# Editing a helical minibinder against an S-layer homology domain

The starting design was a 77-residue minibinder with three helices, modelled against an S-layer homology domain-containing protein from Actinomycetes. The target sequence may be just one domain of that protein.

Target: MSKPFCAGFVDDAAPPWQGDVKPTDPYHKEITWLADTGISTGWDDGTFRPWEPINRDAMAAFLYRMAGEPTWDAPAASPFVDVTTKTAFYDEITWLADAGISKGWNDKTYRPLDAINRDAMAAFLYRFVDNLGVPQVVG

Starting binder: NRLRRELRRFLKALDKLEEEFKKSSIKKKNKLVHVARLAKKEIRKALKSDSESEIKYTVKPIDQIIFALMVIFLAEQ

Structure prediction before any mutation:
Amino acid sequence: MSKPFCAGFVDDAAPPWQGDVKPTDPYHKEITWLADTGISTGWDDGTFRPWEPINRDAMAAFLYRMAGEPTWDAPAASPFVDVTTKTAFYDEITWLADAGISKGWNDKTYRPLDAINRDAMAAFLYRFVDNLGVPQVVG
Amino acid sequence: NRLRRELRRFLKALDKLEEEFKKSSIKKKNKLVHVARLAKKEIRKALKSDSESEIKYTVKPIDQIIFALMVIFLAEQ
């Protein structure tokens, strides 16, 4: 069976990984902690089997929904060279960028059809939290 | 079906993550609790919709969000 978090690379990986790809996953400690604490996603055999990552455009749409679909007038001209006003999820992508949650790359691309990697997901979520108010107790 | 079972398992995982966040003394715990609750809200919406496309649309991002929450939490420990 393929490794849980490397599914996209296992099938088509041409270069051999050096030695066992034992804890070559930069998140091995985090994955182990999740399994040890019983926070596992509930796989029947007790193994951790995360789903394959979604694309960056779909994650933008999901985060926009989690934010409550805030009112957003998407710009008439795209800030990204690889995104047009007819690109799927244009409104959500541009909202994510304006909120500072996604920054794209220096070549002004957003890369909407790339699978979001775990570093980007953690960064997106971190910034997402900072852009949503945390309910505060007055006093 | 199988996707709905996965979403219910994700609810339980988020419940456990929320409890771990609440027990902690990390600076960002209220923010992590808030996001865990937003994720659970999305799962409940998907399960109520009876839309198979909505269920499928929700499963993958929630899995990634659970992982990201844990990464952030452990970095703050």

Helix 3 supplied most of the interface, laying binder residues P61, I62, I65, A68 and I72 along a hydrophobic surface that included the target's M59, F62, M121 and L125. Helix 1 rested against target I39 and W51, while helix 2 covered target M66 and V129. The binder's E42 and E54 formed salt bridges with target R65.

Every structure and outcome here comes from computation, with no measurement of binding. Each mutant was built on and compared with the current lead, the best design up to that point.

## A13→L and L38→K

Combining A13→L with L38→K was expected to reduce affinity sharply. In helix 1, leucine kept the contact with target I39 and added S40. In helix 2, lysine stayed against target M66, hydrogen-bonded to its backbone and reached target L132. The added contacts don't explain the loss, though placing a charge among hydrophobic residues may be costly.

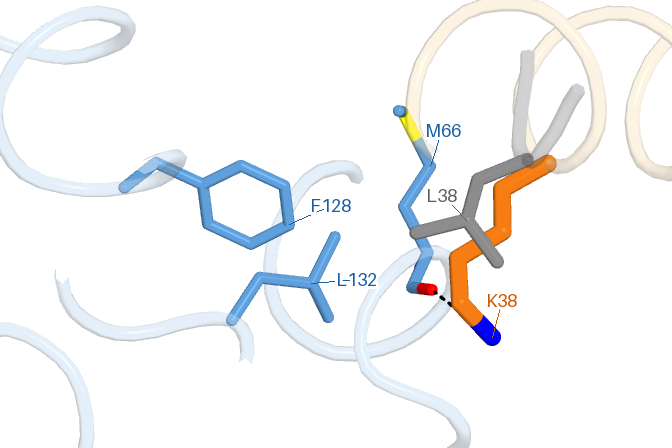
L38→K, with the old side chain gray, the new one orange, and target M66, F128 and L132 blue. Dashes in these pictures mark polar contacts in a single prediction; the description keeps to bonds found in a majority of the models.

## I62→K and L74→I

The calculation strongly disfavored I62→K with L74→I. These helix 3 positions had touched target F62 and the target's E30 and W33, respectively. The mutant could not be placed reliably, so its contacts are unknown. Burying lysine's charge against a phenyl ring is a plausible problem.

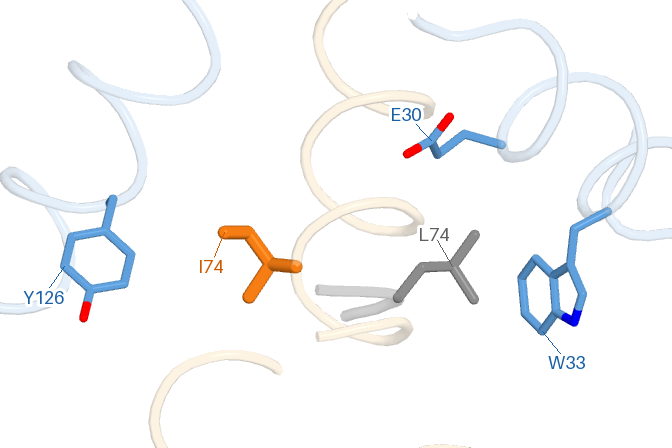
L74→I near target E30, W33 and Y126, with the mutant laid onto the earlier pose.

## P61→L, F67→H and I72→L

Together, P61→L, F67→H and I72→L were predicted to be very harmful. Binder P61 had nestled against target I54, M59 and F62, binder F67 against target Y27, I31 and R118, and binder I72 against target L125 and Y126. No dependable binding arrangement emerged, and the damage cannot be traced to one edit.

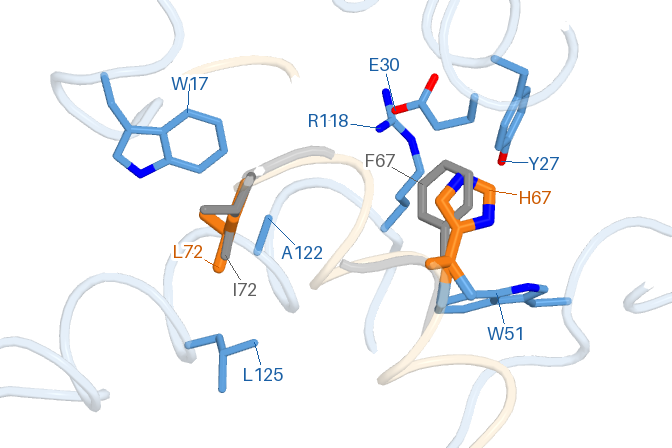
F67→H and I72→L, with target residues including Y27, R118 and L125.

## L38→A and I65→L

Predicted affinity fell steeply with L38→A and I65→L. Alanine still touched target M66, and leucine retained isoleucine's partners, target F62, M66 and L125. Elsewhere, binder E54 lost its salt bridge to target R65, and binder T58 left target F62. Altered side-chain shapes may have unsettled the neighboring packing.

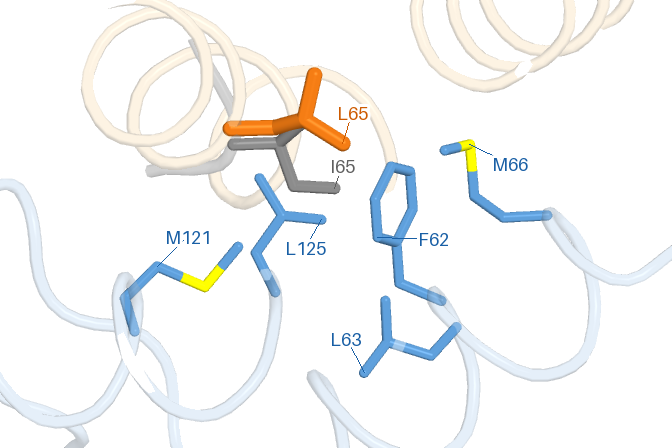
I65→L among target F62, L63, M66, M121 and L125.

## N30→K, E42→I and Y57→F

The mutant carrying N30→K, E42→I and Y57→F was heavily disfavored by the calculation. Position 30 had no steady partner before or after. Isoleucine preserved the packing at position 42 but removed the salt bridge to target R65. Phenylalanine, lacking tyrosine's hydroxyl, gave up a hydrogen bond to the backbone of target F62. Those polar links probably mattered.

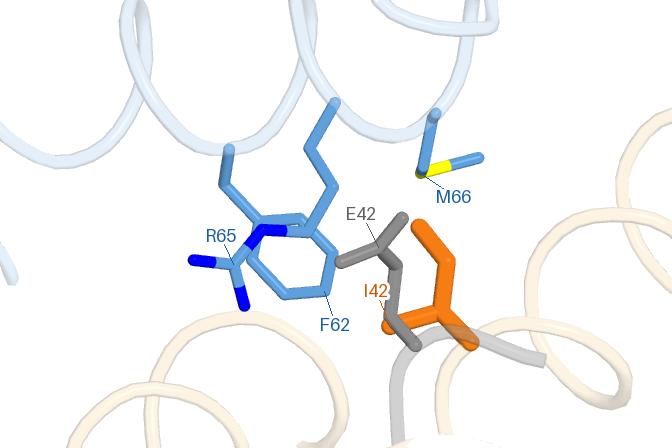
E42→I beside target F62, R65 and M66.

## K16→N, I62→L and F67→I

K16→N, I62→L and F67→I were expected to reduce affinity. The shorter asparagine in helix 1 lost target G38 and only grazed I39, while leucine stayed on target F62. Position 67 exchanged target Y27, I31 and R118 for L34, suggesting that isoleucine could not span the space the ring had filled.

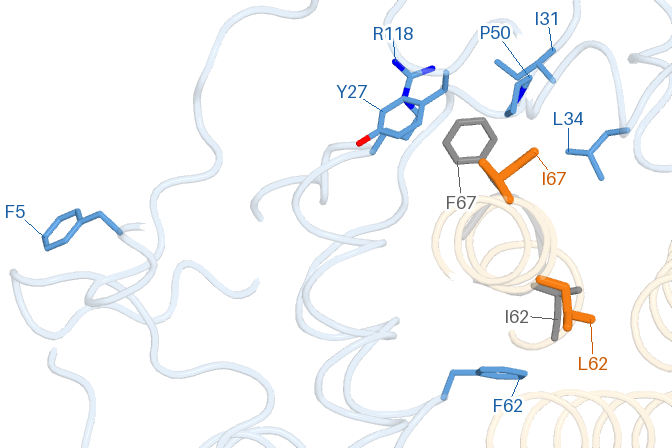
F67→I and I62→L, with target residues including Y27, I31, L34, F62 and R118.

## R2→M and M70→R

The pairing of R2→M and M70→R was expected to enhance affinity, and it became the current lead. Position 2 gave up a faint contact with target W43, while position 70, in helix 3, moved from target E30 and W33 onto W43. Arginine can lie favorably against tryptophan's ring, which may have helped, though neither edit was tested alone. The binder also shifted, bringing its F67 onto target A35 and its A68 onto target A122.

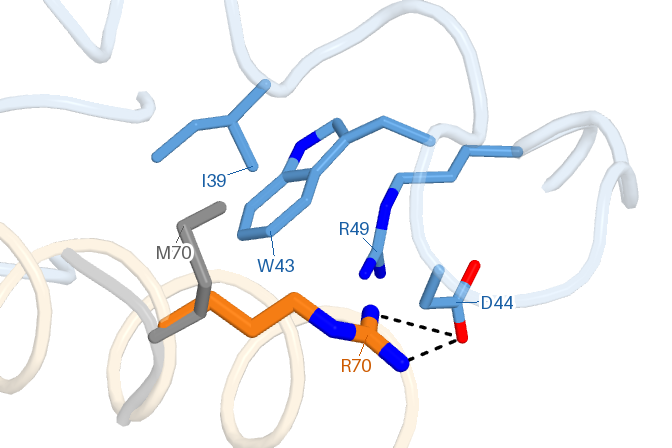
M70→R near target I39, W43, D44 and R49, with the old binder laid onto the new pose.

## K31→Y, E42→A and F67→E

Against this new lead, K31→Y, E42→A and F67→E were predicted to be harmful. Tyrosine extended helix 2's contact from target V129 to D130 and V134. Glutamate at 67 lost target A35 but formed a salt bridge with target R118. Alanine at 42, however, surrendered the bridge to target R65 and most of its packing, perhaps outweighing those gains.

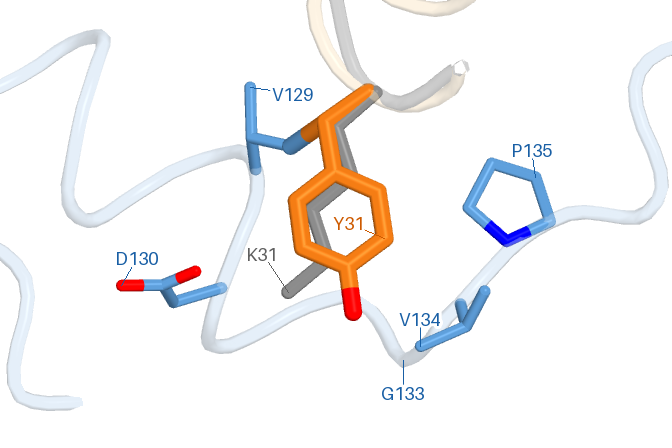
K31→Y near target V129, D130 and V134, with the old binder laid onto the new pose.

## E6→R and I62→T

The calculation disfavored E6→R with I62→T. Position 6 in helix 1 traded packing against target W51 for a salt bridge with target E52. Threonine, smaller and more polar than isoleucine, scarcely reached target F62. Binder V59 and D63 also left target W51, so weaker packing is a possible cause.

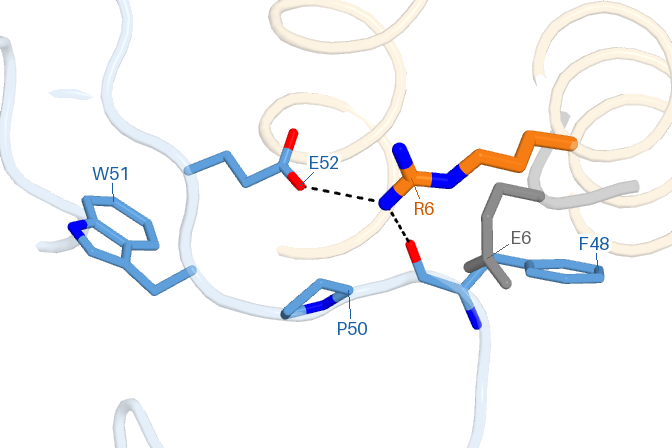
E6→R beside target F48, P50, W51 and E52.

## K45→E and D63→Q

A drop in affinity was predicted for K45→E with D63→Q. The first edit removed a positive charge near target R65. Glutamine at 63 kept target W51, added I39 and hydrogen-bonded to the backbone of target P50. These changes look benign, but the binder shifted, and its E6 and V59 lost target W51.

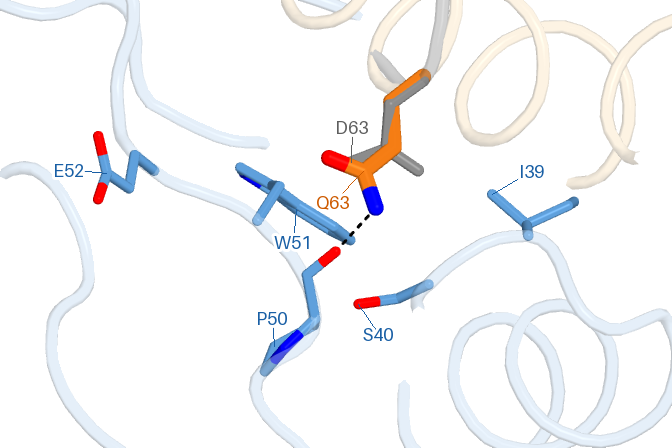
D63→Q near target I39, P50 and W51, with the old binder laid onto the new pose.

## F67→K and A68→Y

F67→K and A68→Y, neighbors in helix 3, were disfavored by the calculation. Tyrosine kept alanine's contacts with target M121, A122 and L125 and added R118. Lysine replaced a ring lying against target R118 with a nearby positive charge, which probably repelled it.

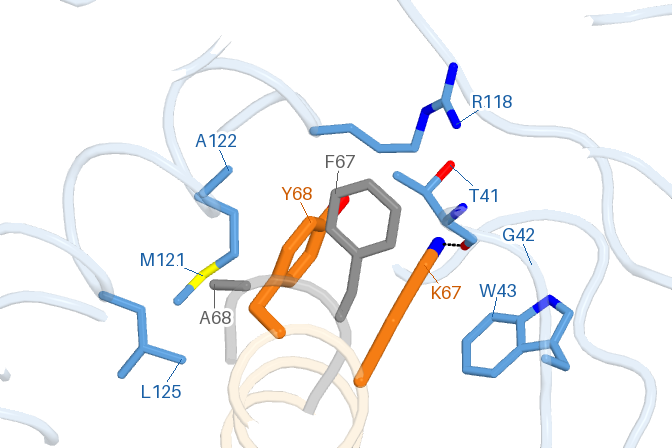
F67→K and A68→Y, with target residues including R118, M121, A122 and L125.

## H34→S, E54→K and V59→T

Weaker binding was expected from H34→S, E54→K and V59→T. Each position lost its steady partner on the target: L132, R65 and W51, respectively. Reversing the charge at 54 ruled out its salt bridge, while serine and threonine offered less nonpolar surface. Any of these could have contributed.

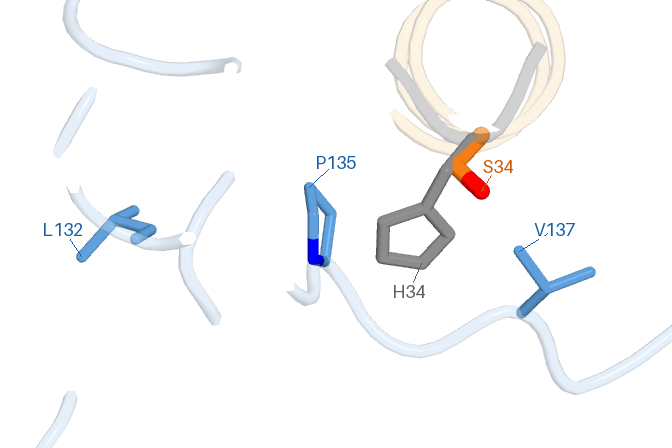
H34→S beside target L132, P135 and V137.

## L3→F, K45→F and Q64→M

The set L3→F, K45→F and Q64→M was predicted to be harmless but no real gain, so the current lead stayed. Position 3 remained on target W51, and position 45 shed its charge near target R65. Methionine at 64 lost a hydrogen bond to the backbone of target I54 but reached target I116, N117 and R118. New packing may have offset the missing bond.

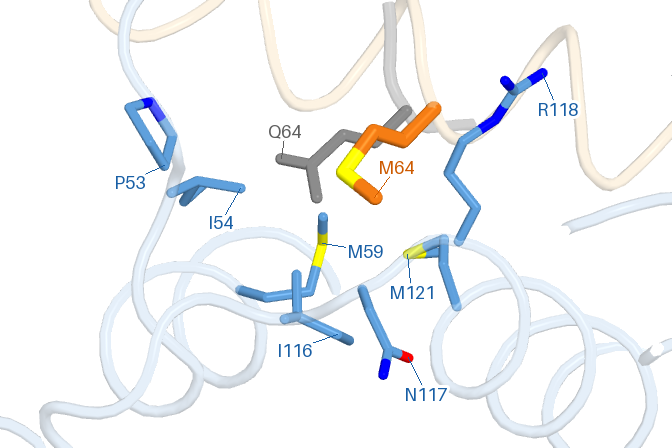
Q64→M among target residues including I54, M59, I116, R118 and M121.

## L32→M, K45→G and P61→G

L32→M, K45→G and P61→G were expected to reduce affinity. Methionine made firmer contact with target V129, and position 45 had no steady partner. In a shifted pose, glycine at 61 only brushed target I54, M59 and F62, where proline had fitted closely. The flexible glycines may also have destabilized their helices.

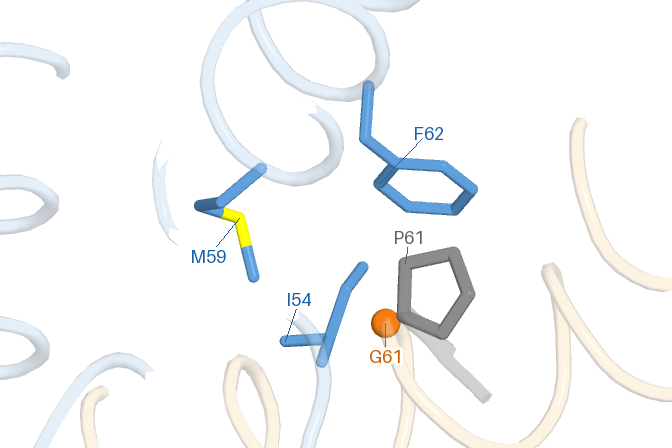
P61→G beside target I54, M59 and F62.

## L32→N, I62→V and F67→V

A large loss of affinity was predicted for L32→N, I62→V and F67→V. Position 32 still only skimmed target V129. The valines kept target F62 and R118, respectively, although position 67 lost target A35. The binder moved, and its R70 came off target W43. Smaller side chains may have supported helix 3 less well.

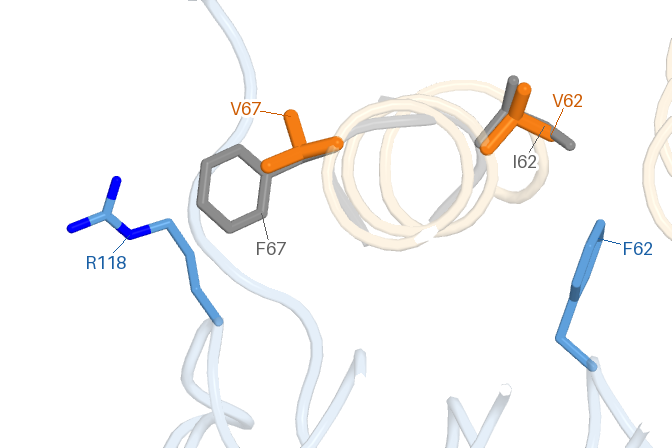
F67→V and I62→V with target F62 and R118, with the old binder laid onto the new pose.

## E6→R, P61→A and I65→V

The calculation favored E6→R, P61→A and I65→V, and all three joined the current lead. Position 6 left target W51 for a glancing contact with D45. Alanine kept target M59 and F62 but lost I54, while valine lost target F62 and only lightly touched its other hydrophobic neighbors.

These thinner contacts don't explain the gain. However, binder Y57 settled against target I54 and A58 and hydrogen-bonded to the backbone of target F62. Replacing proline with small, helix-friendly alanine may have let helix 3 sit better, but no mutant isolated that edit.

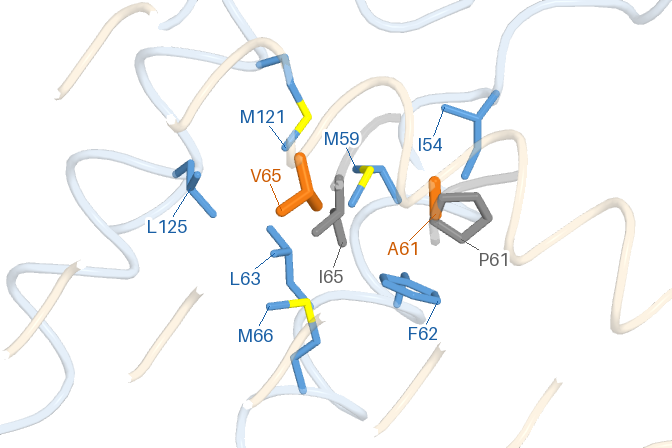
I65→V and P61→A, with target residues including M59, F62, M66 and L125.

## K60→Y and E76→M

Adding K60→Y and E76→M to the updated lead was predicted to be harmful. Tyrosine left lysine's partners, target W51 and I54, to hydrogen-bond with target E52. Methionine lay more firmly against target Y126. The pose shifted, and binder D63 lost its salt bridge to target R49, possibly costing more than the new contacts returned.

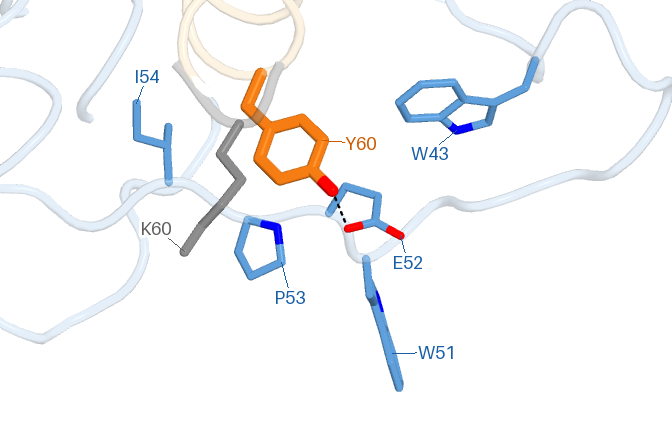
K60→Y near target W43, W51, E52, P53 and I54.

## K60→F, I72→L and Q77→N

With K60→F, I72→L and Q77→N, affinity was expected to decline. Phenylalanine kept target W51 but swapped I54 for E52. Leucine retained target L125 and Y126, and the terminal residue remained without a steady partner. Binder D63 lost a salt bridge to target R118, hinting that a ring at 60 disturbs nearby charge pairing.

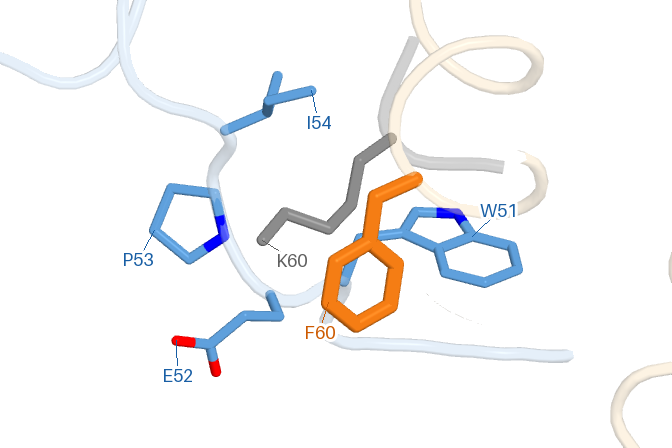
K60→F beside target W51, E52, P53 and I54.

## E54→Y, I62→L and L69→N

E54→Y, I62→L and L69→N were disfavored by the calculation. Tyrosine leaned on target R65 but could not reproduce the salt bridge. Leucine stayed on target F62, while polar asparagine nearly lost target L125, and the binder shifted. Both charge pairing and hydrophobic packing seem to have suffered.

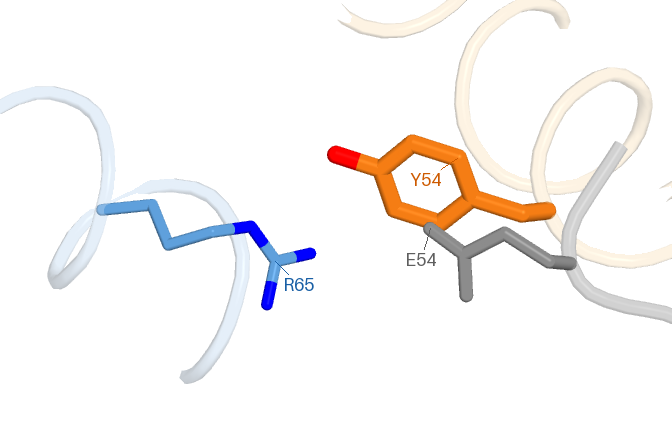
E54→Y beside target R65.

## The best design

The best design carried R2→M, E6→R, P61→A, I65→V and M70→R. The calculation strongly favored it over the start and modelled its interface with confidence.

Final binder: NMLRRRLRRFLKALDKLEEEFKKSSIKKKNKLVHVARLAKKEIRKALKSDSESEIKYTVKAIDQVIFALRVIFLAEQ

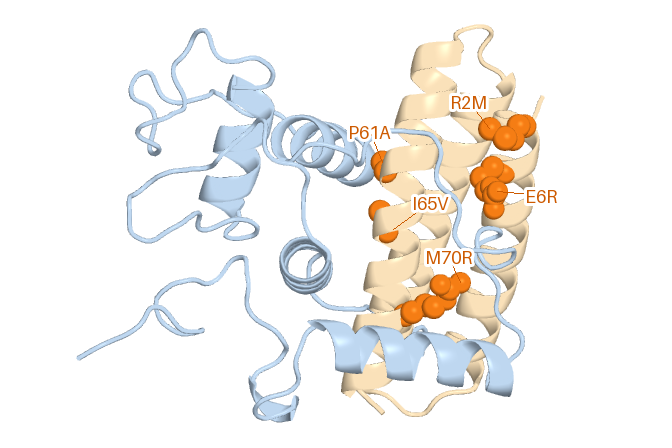
The whole final complex, with the target pale blue, the binder pale orange and side chains that differ from the start as orange spheres.

## What this target wants from a binder

The predictions favor a closely fitted hydrophobic face on helix 3: binder I62 against target F62, F67 against target R118, and A68, L69 and I72 around target L125. Helix 2 adds L38 against target M66. Every mutant replacing binder L38, I62 or F67 fared worse, although edits always came in groups, so individual preferences remain inferences. Alanine at 61 with valine at 65 appeared in a favored combination, as did arginine at 70.

Around that face, the predictions favor acidic residues at 42 and 54 for target R65, and aspartate at 63 for target R49 and R118. Tyrosine at 57 and glutamine at 64 supply hydrogen bonds to the target backbone, though methionine at 64 appeared tolerable.

The changes to avoid are those that remove these salt bridges, put polar residues at 62 or 69, replace the phenyl ring at 67, add a ring at 60, or place glycine or leucine at 61. A new local contact often came with losses elsewhere, so an edit is best judged by how the whole binder sits.